Interviewer: How does a small helical binder grip a protein whose surface mixes greasy patches with positively charged strands? The target is an HU family DNA-binding protein from Rhizobiaceae, and the minibinder has 77 residues.

Target: MSVSKSDIVDQVSKGTGVAKSTVSNIINQAFDQVSSALASGTDVKIHGFGQFTVRDTKERQARNPRNGETVIVPAGRKISFKPSLELKKAV

Starting binder: SEEELARVYKQKRETHMAAIEVAKLAAVLSMYLEQAKKAGDKKLQKLIKRLFKLLHAKLIELMKRDDELDEADEEDQ

Predicted structure:
Amino acid sequence: MSVSKSDIVDQVSKGTGVAKSTVSNIINQAFDQVSSALASGTDVKIHGFGQFTVRDTKERQARNPRNGETVIVPAGRKISFKPSLELKKAV
Amino acid sequence: SEEELARVYKQKRETHMAAIEVAKLAAVLSMYLEQAKKAGDKKLQKLIKRLFKLLHAKLIELMKRDDELDEADEEDQ
């Protein structure tokens, strides 16, 4: 199952009485803020859900387990997630 | 091999982008949950909390796949 932006816009509009176009604009701005924060390496905390953490990873060597050759794993970024206590308790 | 490395990078990029999409959806659902709480709409609150659980399950799967790509966990020689 997936939840789309369109599904959220429809539900928020119905729940608040706010026009879909206005709801969509607010959601787009929220999407931009989350994407920008994560792209810049800033943690994103979402109340009731959890926290996304971005960290830089260093270039390292690893062995290819199939042939024993050393492979260079380049530097990059890794996103980690820590669920909130509220999410862990949800039933 | 060069092909294996390219596959690992593609999967890591795809996992990274998918996690960002989950974050975007969760952020908006969190805002909507707050409005449902103010309105006293318990059915909507329950729906959003269920959606959070589905998004969390997807994140667990994505993070597990990403961890597996980072590990040399084959025990054979």
């Amino acid at each position: 199952m997936s939840v789309s932006k369109s599904d959220i816009v429809d539900q928020v509009s119905k729940g608040t009485g706010v026009a879909k176009s206005t709801v969509s604009n607010i959601i787009n701005q929220a999407f931009d803020q989350v994407s920008s924060a994560l792209a810049s390496g800033t943690d994103v905390k979402i109340h009731g859900f959890g926290q996304f953490t971005v960290r830089d990873t260093k270039e390292r060597q690893a062995r290819n387990p199939r042939n024993g050759e050393t492979v260079i794993v380049p530097a990059g970024r890794k996103i980690s997630f820590k669920p909130s206590l509220e999410l862990k308790k949800a039933v | 091999s060069e092909e294996e490395l390219a596959r690992v990078y593609k999967q890591k990029r795809e996992t990274h982008m998918a996690a960002i999409e989950v974050a975007k959806l969760a952020a908006v659902l969190s805002m909507y949950l707050e409005q449902a709480k103010k309105a006293g709409d318990k059915k909507l609150q329950k729906l959003i909390k269920r959606l959070f659980k589905l998004l969390h399950a997807k994140l667990i799967e994505l993070m597990k796949r990403d961890d597996e790509l980072d590990e040399a966990d084959e025990e054979d020689q």

Designer: It has to cover hydrophobic side chains without burying unpaired charges. All structures and binding effects here come from computation, not measurement. Each design mutates the incumbent, the best binder so far, and is compared with it.

Interviewer: What does Y9L/A26L do?

Designer: Computed binding goes down sharply. Originally Y9 rests on target P74, and A26 fits against target I46 and F49. The mutant has no reliable predicted placement. Leucine may overcrowd position 26, but neither mutation appears alone.

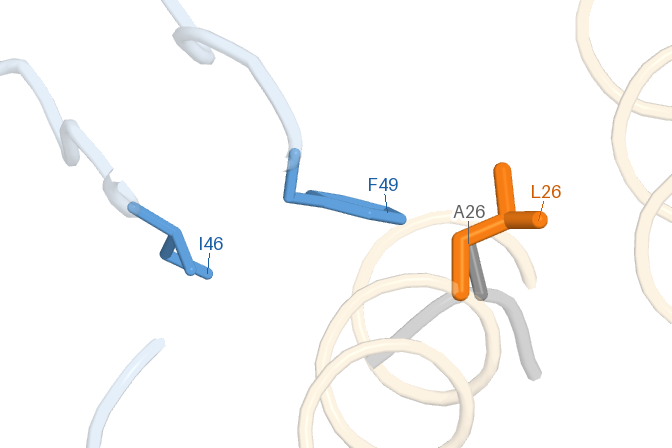
A26L beside target I46 and F49, with the old side chain gray, the new one orange and target residues blue. Each close-up shows one of several predicted models, with close polar atoms joined by dashes; the text counts only contacts that most of the models share.

Interviewer: And E74I/D76A?

Designer: That pair is expected to enhance affinity and is carried forward. Neither acidic residue, late in the second helix, holds a lasting contact. I74 now lies against target A62 and V73, while A76 grazes target R66. Added hydrophobic contact plausibly helps, as may a new backbone hydrogen bond from binder E75 to target N64.

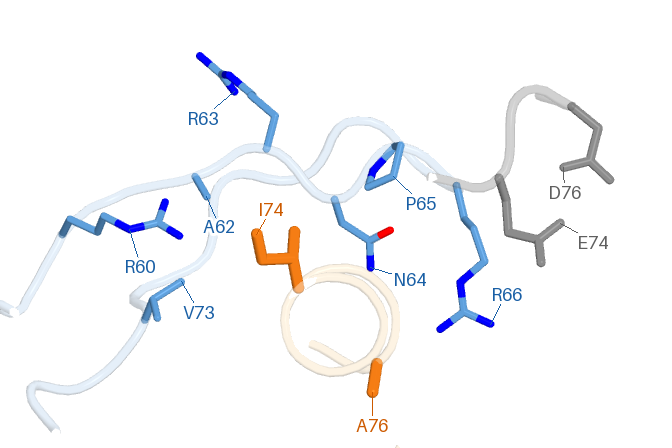
E74I/D76A near target A62, N64, R66 and V73, with the old binder laid onto the new pose.

Interviewer: What about K24I/Y32D?

Designer: It is computed to be strongly unfavorable. I24 keeps the lysine's contacts with target F31 and V34 and adds target A30. Y32 covers target V12, which aspartate hardly reaches. Trading that ring for a charge is the likelier cause, though the pairing leaves this uncertain.

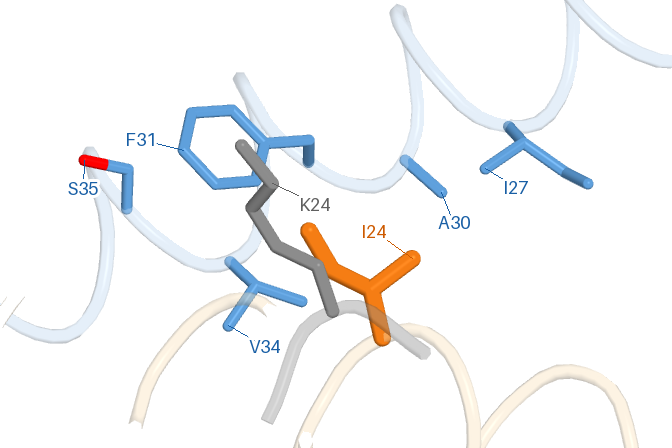
K24I beside target A30, F31 and V34.

Interviewer: How does E34R/H56Y fare?

Designer: Computed binding is about level, so the incumbent stays. R34 loses a glancing contact with target H47. Y56 keeps the histidine's partners, target F81, P83 and L87, and adds target V91 without evident benefit.

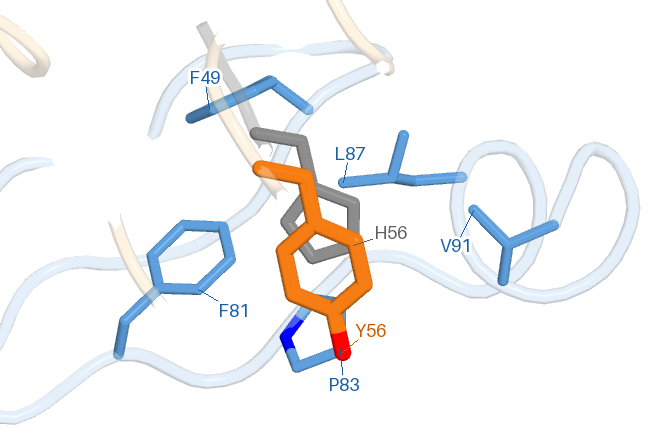
H56Y among target F81, P83, L87 and V91.

Interviewer: And D67T?

Designer: Expected affinity hardly moves. Threonine gives up a salt bridge to target K78. Binder D66 and D70 also pair with that lysine, which may make D67 dispensable.

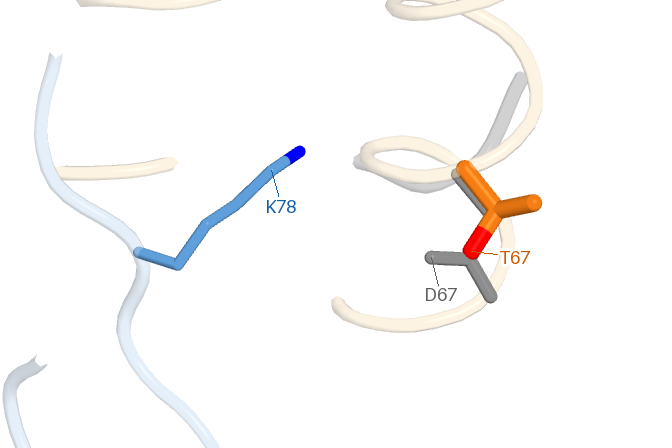
D67T beside target K78.

Interviewer: What happens with K58V/M63L?

Designer: Computed binding goes down. Neither residue at 58 engages the target consistently, and L63 keeps the methionine's contact with target I79 while adding target S80. Elsewhere, binder H56 leaves target P83, and binder E4 loses its salt bridge to target R66. The fit may shift, but neither mutation can be singled out.

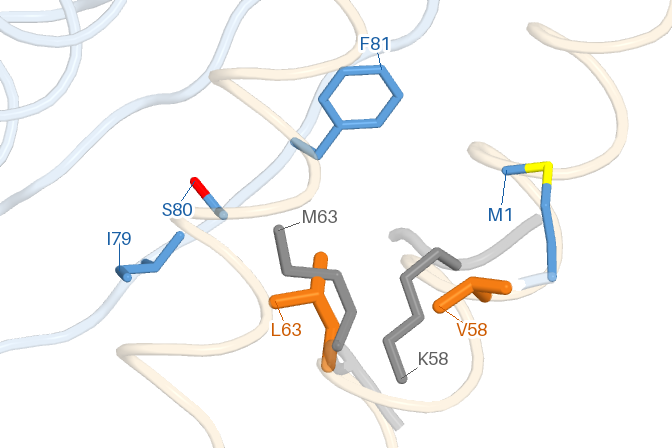
K58V/M63L with target M1, I79, S80 and F81.

Interviewer: And H16R?

Designer: It is computed to be roughly neutral. Histidine sits against target I79, whereas arginine only skims target R77 and I79, so close packing here seems optional.

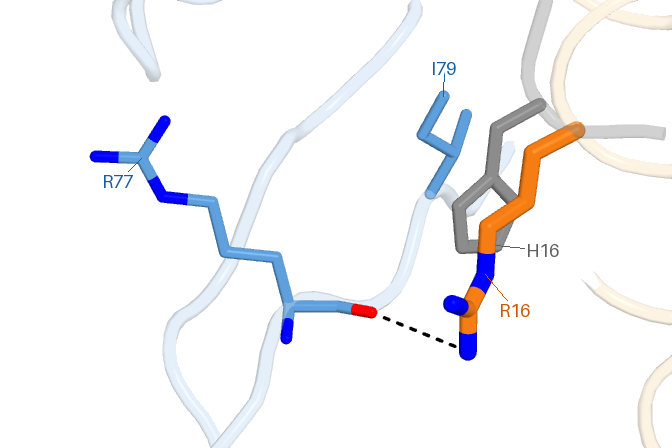
H16R near target R77 and I79.

Interviewer: What does L59V do?

Designer: Predicted affinity stays about the same. Valine still reaches target F49, F52 and F81, so a smaller hydrophobic residue apparently serves this aromatic cluster, even though binder H56 loses some packing.

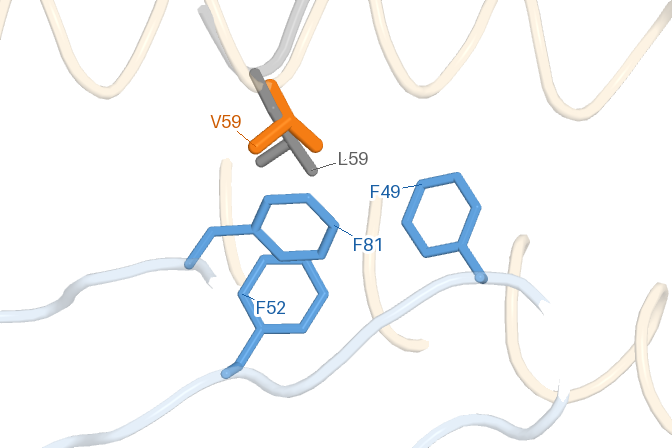
L59V against target F49, F52 and F81.

Interviewer: How about E34S/D67Q?

Designer: Computed binding is essentially unchanged, and the incumbent still carries only E74I/D76A. Serine drops the faint contact with target H47, and glutamine drops the bridge to target K78, again suggesting that neither is essential.

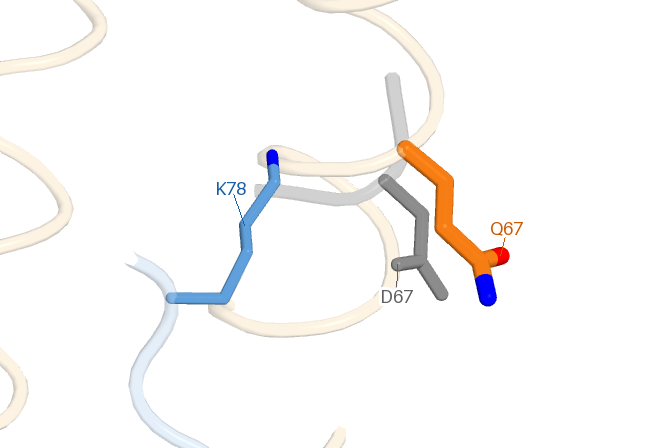
D67Q beside target K78.

Interviewer: And A23E/L55K?

Designer: That is expected to reduce affinity greatly. In the incumbent, A23 meets target F52 and L55 meets target F49. The mutant cannot be placed with confidence. Forcing charges against these rings probably costs them their water without supplying a partner, although either mutation could dominate.

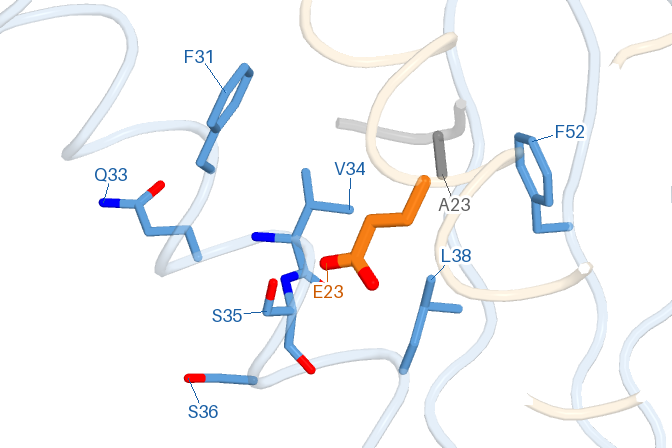
A23E near target V34, L38 and F52, with the variant laid onto the earlier design's pose.

Interviewer: What about F52Y/Q77S?

Designer: The pair is computed to be unfavorable. Binder Y52 retains the phenylalanine's packing on target G48 and F49 and adds a hydrogen bond to the backbone of target H47. S77, like glutamine, touches target V71. However, binder H56 loses target F81 and P83 while gaining target V91, and binder E4 loses its bridge. L59V tolerates similar losses, so the contacts don't fully explain this result.

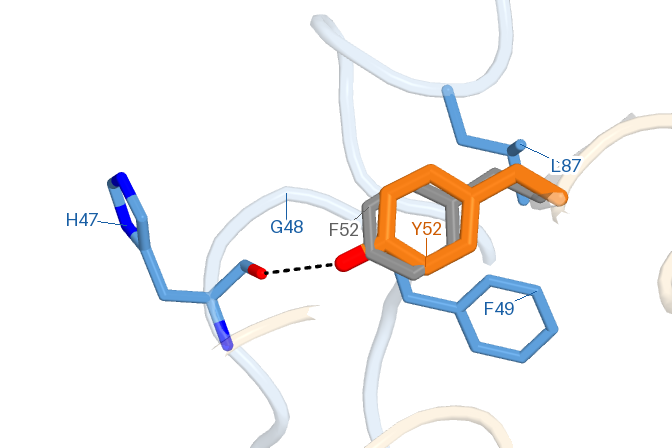
Binder F52Y beside target H47, G48 and F49.

Interviewer: And K24A?

Designer: Computed binding goes up sharply, making this the incumbent. Lysine lies against target F31 and V34. Alanine meets target A30 and F31, and binder M17 and I20 now reach that same ring. Removing a long, charged side chain probably lets the first helix settle onto this hydrophobic patch. Isoleucine also removes the charge, but its bulk or the accompanying Y32D may mask any benefit.

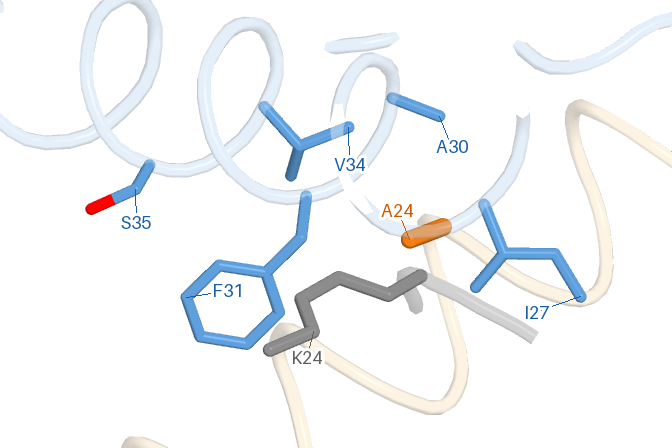
K24A beside target A30, F31 and V34.

Interviewer: How does I74K fare?

Designer: It is expected to reduce affinity. Isoleucine contacts target A62 and V73 and makes a backbone hydrogen bond to target N64. Lysine keeps none of this, and neighboring binder E75 loses its own bond to that asparagine. This single change supports a hydrophobic residue at 74, though a positive charge may also be unwelcome near the target's arginines.

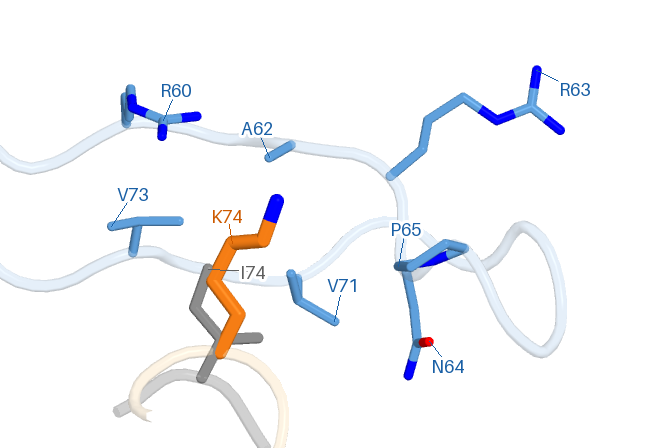
I74K near target R60, A62, R63, N64 and V73.

Interviewer: And E4L/D41S?

Designer: Computed binding holds about steady, so neither is kept. Leucine replaces the salt bridge to target R66 with a marginal contact, and binder loop position 41 has no stable partner either way.

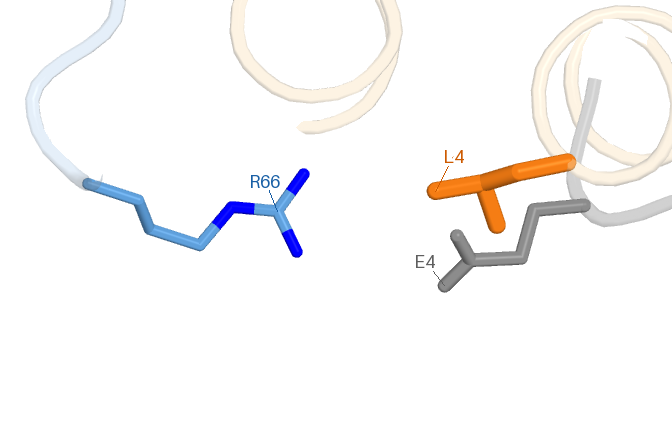
E4L beside target R66.

Interviewer: What happens with L29T/L55S?

Designer: Computed binding goes down steeply. L29 rests on target I8, and L55 nestles among target V3, I8 and F49. With smaller, polar replacements, no dependable complex emerges, presumably because hydrophobic coverage is lost. Both designs that replace L55 fare very poorly, but each carries another mutation.

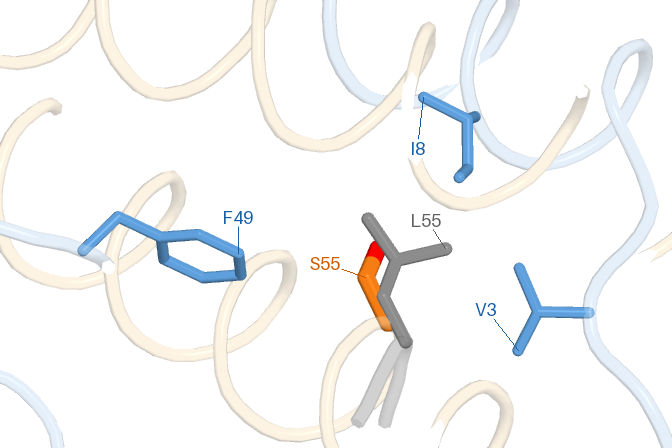
L55S among target V3, I8 and F49.

Interviewer: And A19M/D73E?

Designer: This pair is computed to be favorable and is kept. A19 only brushes target F52, whereas methionine reaches target I79, as binder H16 does again. E73 lightly touches target V73 and P74, where aspartate has no steady partner. Methionine may fill spare space, but its contribution isn't isolated.

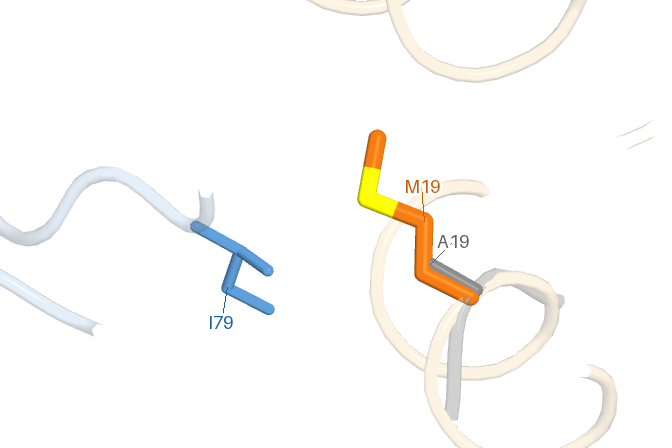
A19M beside target I79.

Interviewer: Which design comes out best overall?

Designer: The one carrying A19M/K24A/D73E/E74I/D76A. Its computed binding is far above the starting binder's, and its interface is predicted with confidence.

Final binder: SEEELARVYKQKRETHMAMIEVAALAAVLSMYLEQAKKAGDKKLQKLIKRLFKLLHAKLIELMKRDDELDEAEIEAQ

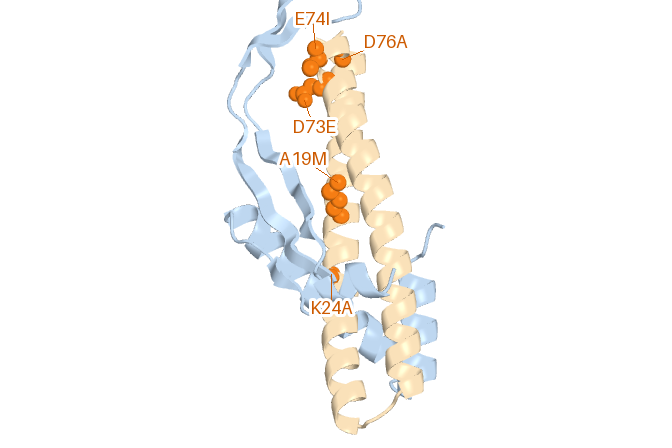
The final complex, with the target pale blue, the binder pale orange and side chains that differ from the start as orange spheres.

Interviewer: So what does this target want from a binder?

Designer: The predictions favor a closely fitted hydrophobic face. On the binder's first helix, that means alanine at 24 against target F31, probably alanines at 23 and 26 too, and larger side chains at 19, 29 and 32. On the second, they favor keeping F52 and L55 against target F49, a ring at 56, leucine or valine at 59, and isoleucine at 74 beside target A62. The preferences at 24 and 74 are clearest, because single mutations support them.

Individual salt bridges from binder E4 or D67 appear expendable, and an extra contact need not raise predicted affinity. The predictions argue against charged or small polar residues on the hydrophobic face, added bulk at 26 and lysine at 74.